The target was a bacterial methylated-DNA--[protein]-cysteine S-methyltransferase, or possibly one domain of it: MASPFYAQVYALVRQIPPGKVMTYGQIAWLLDKPQGARAVGWALHQLTPEMDVPWQRVINAQGKCSTFLQLSSDYTQQERLEREGVLFDEKGVTDLQQYQWHPPNALIDAILNNV

The starting binder was a 117-residue nanobody: EVQLVESGGGLVQPGGSLTLSCAASGFTIRGYAMAWYRQAPGKKRELVAYISDTSIAIYMKSVKGRFTISRDNAKNSVYLQMNSLRAEDTAVYYCAADKAYDPTTYWGQGTLVTVSS

In silico complex, binder last:
């Protein structure tokens, strides 16, 4: 069952550039659900490969990948991000100040009003 | 100096068409998201159409299928083709440019579109 919120999450995540990430809480906040980080996670968990949503670009607020998103057995989420140029330290933590994407205002307006 | 200048507004009958243009100067629109907003008297400004720096478009529901946003980076311009116009489309239309990581939005001065019998 596709809710408007799930469709909005997918629309936003499709816009994240390769080599950049967003956090679950950031997405929830931008989409006017400031306590909806888990709902973002559930939306991403429902993805199929043909939907072509770059789910790997969504990580937690600690700068770490989540085991919650296992949509492929070929590469881990971290390996996919490393192939895009996102660096992780020995503990699997990335520098959000360097890699976190902050979308244009007009994109959020477009999604909230039209998706 | 950064400028966005809209043109193409005017008076048109219901069912008619207009093409709005937005010419940018003082910066290149390459790398910017571009959008058309509109504001009717007594109402809040609302997004009409959005186009990403890679030409992916999103439309407000009431204009989808009637309006088309496009960009021409070589001409440093953005366009809004408006077809099947209705009275509720009457508004001042504004071109806007904004970019990831930058809270600043550049705005044009607006062009008036009036849809009336």
């Amino acid at each position: 069952m596709a809710s408007p919120f799930y469709a909005q999450v997918y629309a936003l995540v499709r816009q994240i550039p390769p080599g950049k990430v967003m956090t679950y809480g950031q997405i929830a906040w931008l989409l006017d659900k400031p306590q909806g980080a888990r709902a973002v996670g559930w939306a991403l968990h429902q993805l199929t490969p043909e939907m072509d949503v770059p789910w790997q670009r969504v990580i937690n607020a600690q700068g770490k990948c989540s085991t919650f998103l296992q949509l492929s057995s070929d590469y881990t989420q971290q390996e996919r991000l490393e192939r895009e140029g996102v660096l992780f330290d020995e503990k699997g933590v990335t520098d959000l100040q360097q890699y976190q994407w902050h979308p244009p205002n007009a994109l959020i307006d477009a999604i909230l009003n039209n998706v | 100096e950064v400028q966005l200048v809209e043109s193409g507004g005017g008076l048109v009958q219901p069912g008619g068409s207009l093409t709005l243009s937005c010419a940018a100067s003082g910066f290149t629109i390459r790398g910017y998201a571009m959008a058309w907003y509109r504001q009717a008297p007594g109402k809040k400004r609302e997004l009409v159409a959005y186009i990403s720096d890679t030409s992916i478009a999103i439309y407000m529901k009431s204009v989808k299928g009637r309006f088309t946003i496009s960009r021409d980076n070589a001409k440093n311009s953005v366009y809004l083709q408006m077809n099947s116009l209705r009275a509720e489309d009457t508004a001042v239309y504004y071109c806007a440019a904004d970019k990831a990581y930058d809270p600043t939005t550049y705005w044009g001065q607006g062009t008036l579109v009036t849809v009336s019998s």

All structures and binding effects described here were computed, and none was measured. Residues are numbered sequentially along each chain, not by an antibody scheme.

The site lay mainly near the target's C-terminus, where a loop carrying W101, H102 and P104 led into a helix presenting the nonpolar A106, L107 and A110. Target R14, Q15 and P17 lay alongside. The nanobody's CDR3 ran along the loop, while CDR2 and nearby framework residues covered the helix. Each candidate was made from the best design so far, called the working design, and compared with it. Replacements always refer to the binder.

The first candidate was I56T/A100K. I56, in CDR2, had grazed target Q15, and A100, in CDR3, had rested against target W101 and P104. The pair likely disfavored complex formation, by a large margin. No reliable bound structure emerged, so the starting design was kept. A long, charged lysine may have fitted poorly where a methyl group had sat, but its effect could not be separated from that of the threonine.

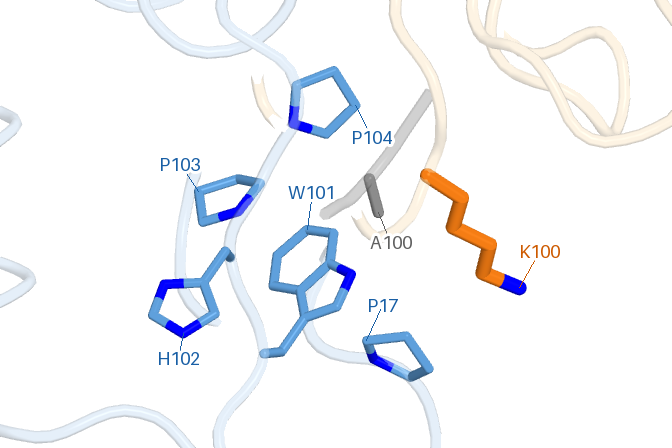
A100K is shown near target W101, H102 and P104, with the old side chain gray, the new one orange and target residues blue, as in all the close-ups. The close-ups each come from a single predicted structure, whose polar contacts are dashed; the discussion ignores those that don't recur across predictions.

In S52I/D98E, the CDR2 serine had made no lasting contact, while the CDR3 aspartate had touched target P104 and N105 and hydrogen-bonded to the backbone of N105 and A106. Versus the working design, this candidate was predicted to bind far worse. It could not be placed on the target with confidence. Added bulk at 52 or a longer reach at 98 could have been responsible.

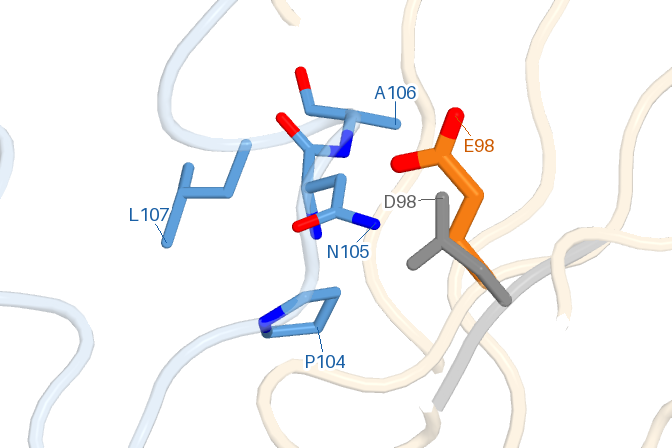
D98E is laid onto the earlier design's pose, beside target P104, N105 and A106.

A100W put the largest side chain in place of the alanine lying against target W101 and P104. Predicted binding went down sharply, and no dependable complex was obtained. An indole can stack well on proline or another aromatic ring, but only if it has room, and here it probably had too little.

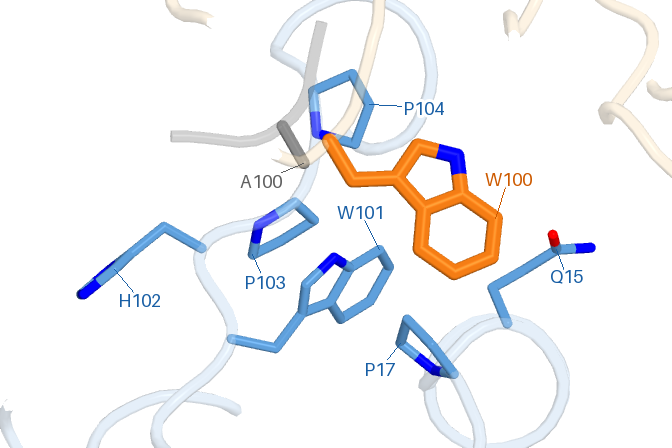
A100W is shown with target W101, H102, P103 and P104.

Y50I replaced a CDR2 tyrosine that had covered target A106, L107 and A110. On the target it was a probable improvement, and it became the working design. I50 still met A106 and L107, and the surrounding interface shifted. Binder S52 gained a hydrogen bond to target Q15, binder I58 reached target I111, and binder Y101 gained a hydrogen bond to target H102. In exchange, binder Y37 lost its hydrogen bond to target D109, and binder D98 and A100 no longer packed against target N105 and P104, respectively. A compact aliphatic side chain may have suited this nonpolar patch and let the nanobody settle differently.

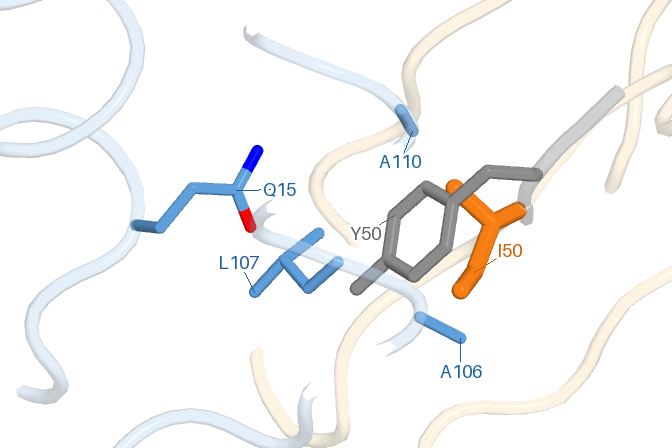
Y50I is shown with target A106, L107 and A110.

K99V changed a CDR3 lysine that had only brushed target P104. It likely disfavored complex formation strongly, leaving no trustworthy bound arrangement. So faint a contact did not explain the loss, although a β-branched valine might have altered the shape of the loop.

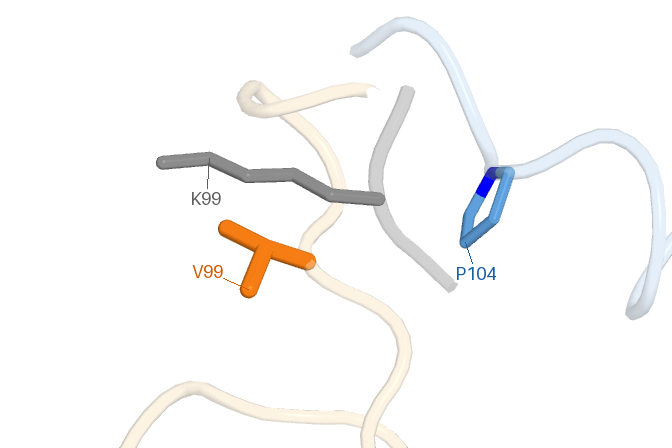
K99V is shown beside target P104.

I50Y/D98Q restored the tyrosine where isoleucine had met target A106 and L107, and replaced the aspartate that lay against A106 and hydrogen-bonded to its backbone. Versus the working design, the pair was expected to bind far worse. Its position on the target was unresolved. Undoing Y50I was a plausible cause, though this candidate alone could not exclude the glutamine.

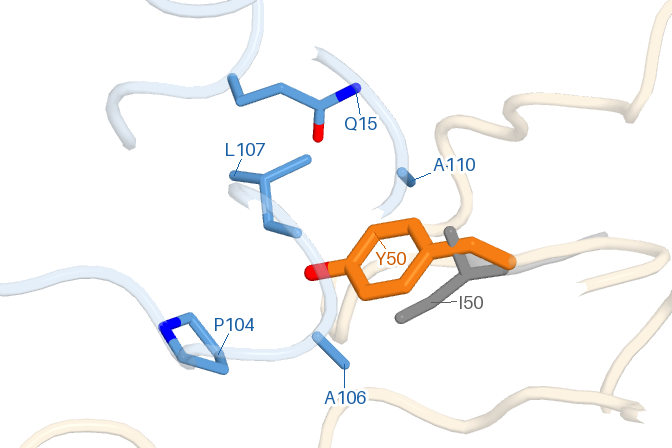
I50Y is shown with target A106, L107 and A110.

D98L exchanged that same aspartate, with its bond to the backbone of target A106, for a nonpolar residue of similar shape. Computed binding stayed about level, and D98 was retained. L98 only skimmed target P104 and A106, which suggested that the hydrogen bond was worth little overall. A carboxylate must shed water to make such a bond, and that cost can cancel the gain.

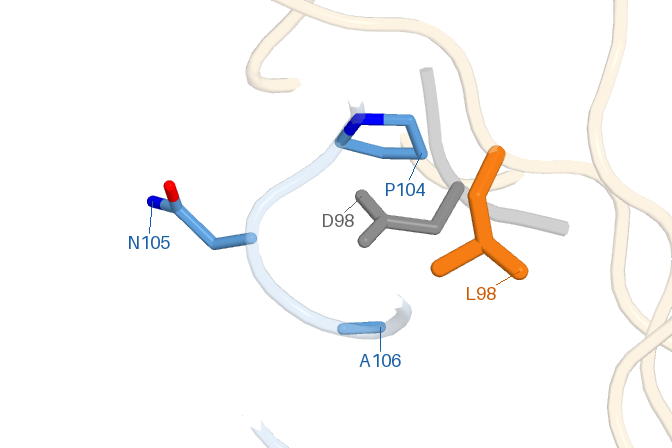
D98L is shown with target P104, N105 and A106.

Y101W enlarged the CDR3 aromatic that had leaned on target H102 and hydrogen-bonded to it. This was a probable wash, and the tyrosine stayed. The new tryptophan lay against H102 without the hydrogen bond. Ring contact may have been what mattered, or the larger ring may have made up for the missing bond.

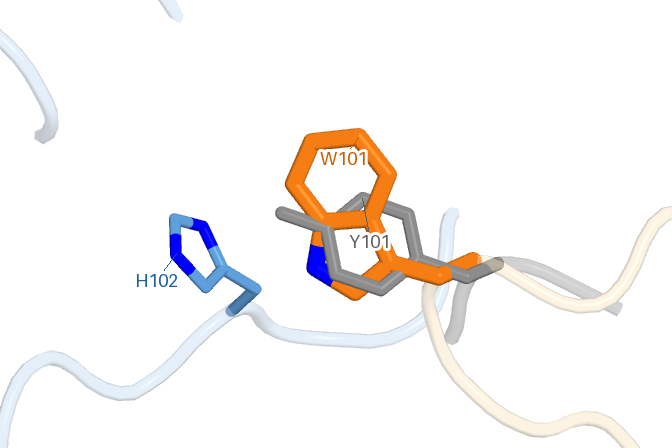
Binder Y101W is shown beside target H102.

I56S put a small polar residue where isoleucine now rested against target Q15. It likely disfavored complex formation and was dropped. Yet S56 hydrogen-bonded to Q15 through both backbone and side chain, and binder S52 gained a bond to the Q15 backbone. The new bonds, which had to compete with water, apparently did not repay the loss of nonpolar packing.

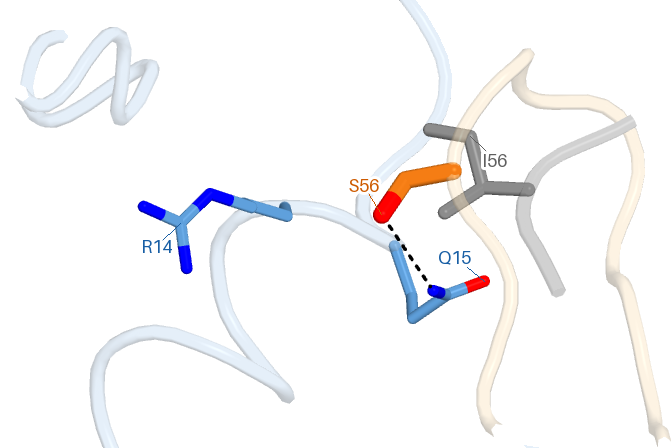
I56S is shown with target R14 and Q15.

Y59W altered a CDR2 tyrosine in marginal contact with target N114. Versus the working design, it was predicted to bind worse. W59 touched N114 just as lightly, so the contacts offered no explanation.

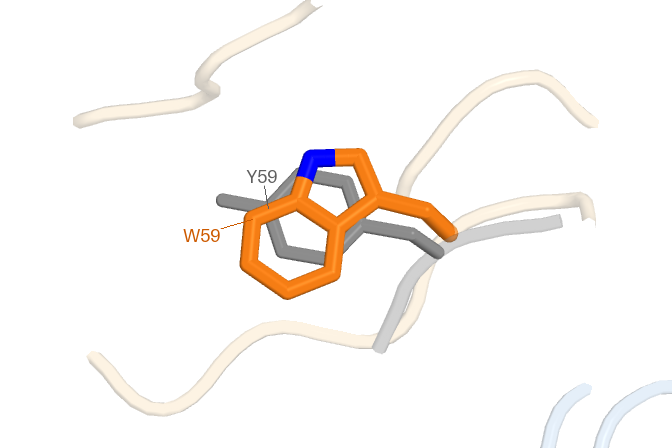
Y59W is shown with no target residue close enough to draw.

D98Q was then tried alone, replacing the acid that met target A106 and its backbone with a longer, neutral amide. Predicted binding stayed put, as did the working design. Q98 kept both the packing and the hydrogen bond, so the negative charge seemed dispensable. This also pointed to I50Y as the main liability in the earlier I50Y/D98Q pair.

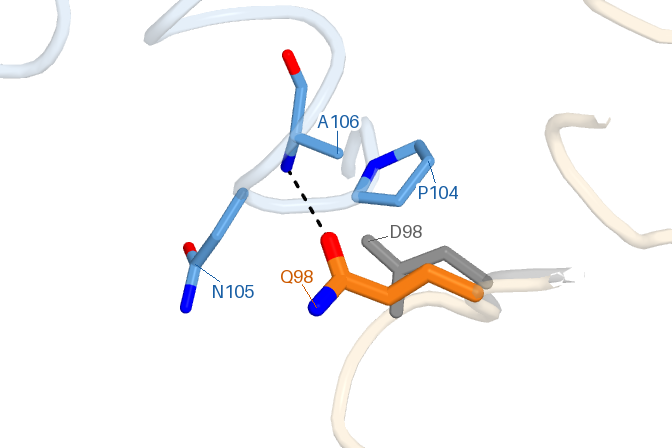
D98Q is shown with target P104, N105 and A106.

A33Y/T54I changed residues that each sat against a proline: A33 of CDR1 against target P104, and T54 of CDR2 against target P17. On the target the pair was a probable impairment, and a large one. No convincing complex was found. Tyrosine may have overfilled the alanine's space, or the threonine hydroxyl may have been missed, but neither replacement was tested alone.

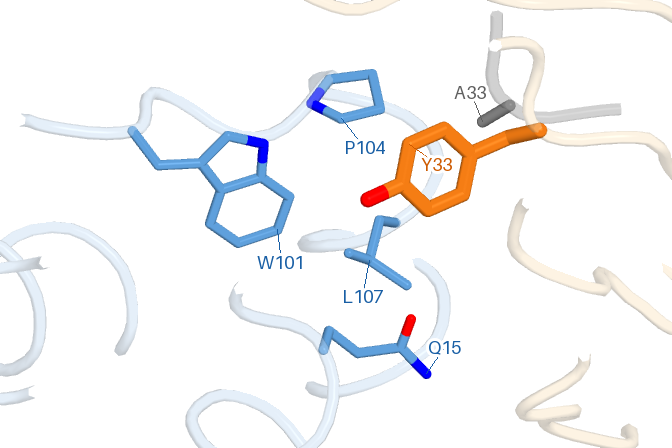
A33Y is shown with target W101, P104 and L107.

A57T added a hydroxyl and a methyl group to a CDR2 residue that had scarcely reached target Q15. It likely disfavored complex formation severely, and the binding geometry became uncertain. Direct contacts did not account for this. Branching may have disturbed the segment that held binder I56 and I58 against the target.

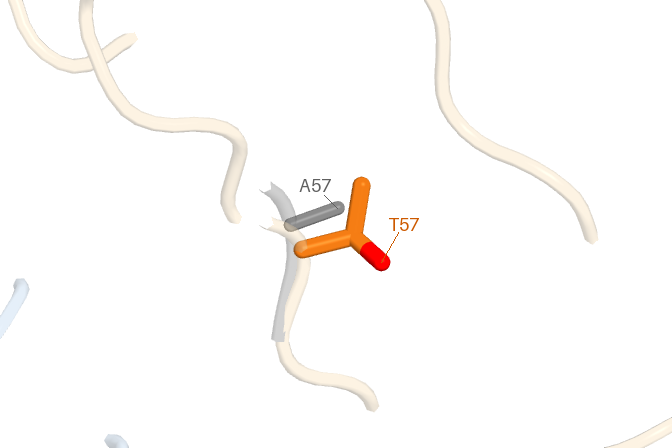
A57T is shown with no target residue within drawing distance.

A100I enlarged the CDR3 alanine, which in the working design lay against target H102. Modelled binding went down steeply, with no well-defined bound structure. Since both an aromatic and an aliphatic replacement had now failed on their own, size seemed the likeliest problem, which also fitted the candidate containing A100K.

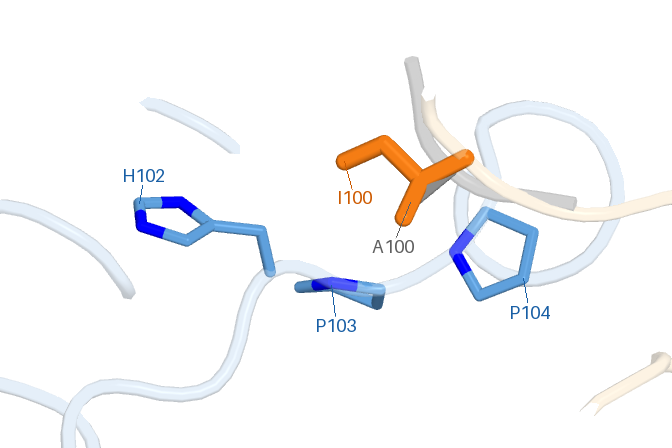
A100I is shown with target H102, P103 and P104.

Y59Q substituted a flexible amide for the ring that had grazed target N114. It was a probable impairment of large size, and the nanobody could not be reliably positioned. Tryptophan had cost less here, so an aromatic ring may have supported the nanobody's own structure, with tyrosine the better fit.

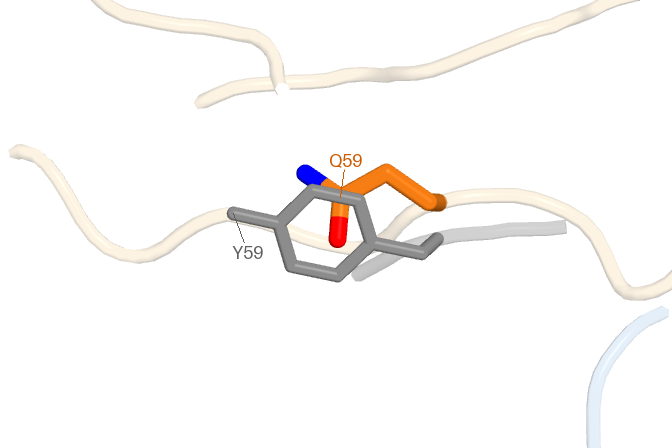
Y59Q is shown without target residues, none being near enough.

I56V/D98S shortened both the isoleucine resting on target Q15 and the aspartate bonded to the backbone of target A106. The pair likely favored complex formation, and both replacements entered the working design. V56 kept the packing against Q15 and hydrogen-bonded to it through its own backbone. S98 only brushed target P104 and A106, and binder A33 loosened from P104. Valine may have allowed a closer approach while retaining nonpolar surface that serine at 56 had lacked, but the gain could not be assigned to either replacement.

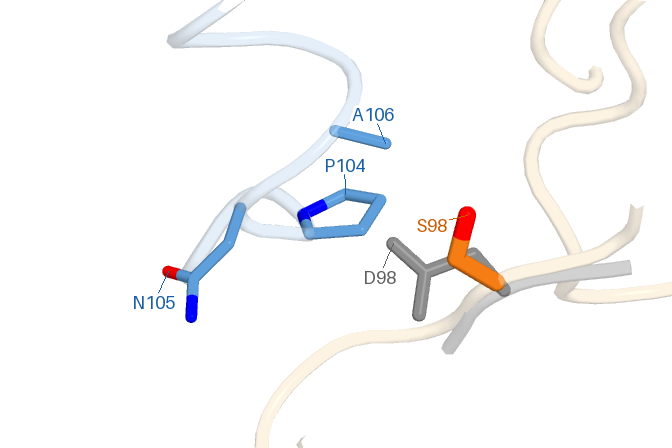
D98S is shown with target P104, N105 and A106.

S52V/Y59G removed the hydroxyl bonded to target Q15 and the ring at the edge of target N114. Versus the working design, it was computed to bind far worse, and it gave no credible bound arrangement. Losing Y59 had been costly before, and valine might also have crowded position 52, so either or both could have contributed.

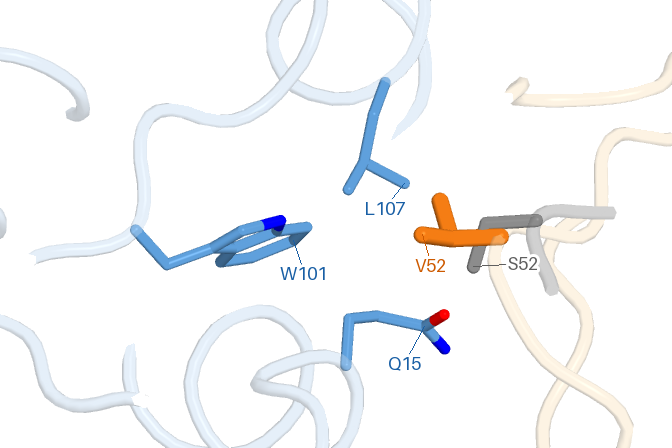
S52V is shown with target Q15, W101 and L107.

A33L/V56L placed leucine where alanine had lightly touched target P104 and where valine had packed against, and backbone-bonded to, target Q15. Expected binding went down a long way, and no clear pose remained. Crowding was a reasonable guess, since both side chains grew. Both candidates that enlarged A33 had fared badly, though each carried a second replacement.

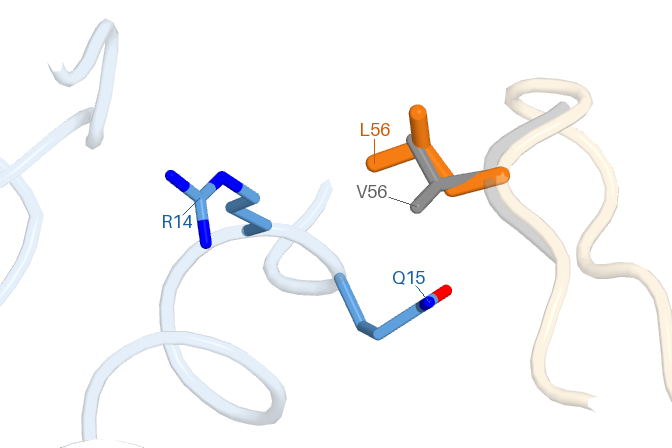
V56L is shown with target R14 and Q15.

S52G removed the CDR2 side chain that had hydrogen-bonded to target Q15. On the target it was a probable improvement, and it was carried forward. G52 made only glancing contact with Q15, while binder T54 gained a hydrogen bond to the backbone of target R14. Glycine's small size and backbone freedom may have let CDR2 fit more closely, a reading consistent with the poor showing of the pairs containing S52I and S52V.

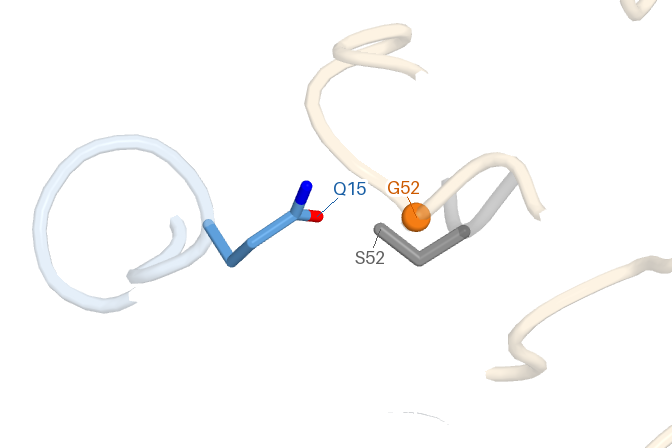
S52G is shown beside target Q15.

The best design overall carried Y50I/S52G/I56V/D98S. It was predicted to bind far better than the starting nanobody, and its interface was modelled with confidence.

Its sequence was: EVQLVESGGGLVQPGGSLTLSCAASGFTIRGYAMAWYRQAPGKKRELVAIIGDTSVAIYMKSVKGRFTISRDNAKNSVYLQMNSLRAEDTAVYYCAASKAYDPTTYWGQGTLVTVSS

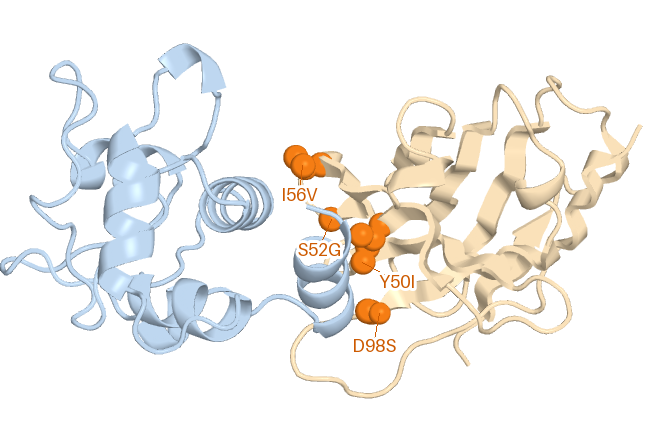
The whole final complex is shown with the target pale blue, the binder pale orange and the side chains that differ from the start as orange spheres.

Taken together, the predictions favored a binder that covered the target's helix with aliphatic side chains: L47 on target A110, I50 on target A106 and L107, and I58 on target A110 and I111. Of these only position 50 was varied, and there isoleucine was preferred to tyrosine. Beside target R14 and Q15 they favored a compact CDR2, with glycine at 52, T54 bonding to the target backbone, and a modest nonpolar side chain such as valine at 56. At target H102 they favored a small alanine at binder position 100 and accepted either tyrosine or tryptophan at 101. Binder position 98 was permissive, needing neither its charge nor its hydrogen bond.

The predictions argued against bulk at binder position 100, against trading packing for serine's hydrogen bonds at 56 and, less certainly because the evidence came from pairs, against larger residues at 33 and 52. They also favored leaving binder A57, Y59 and K99 alone: these hardly touched the target, yet every candidate that changed one was predicted to bind worse.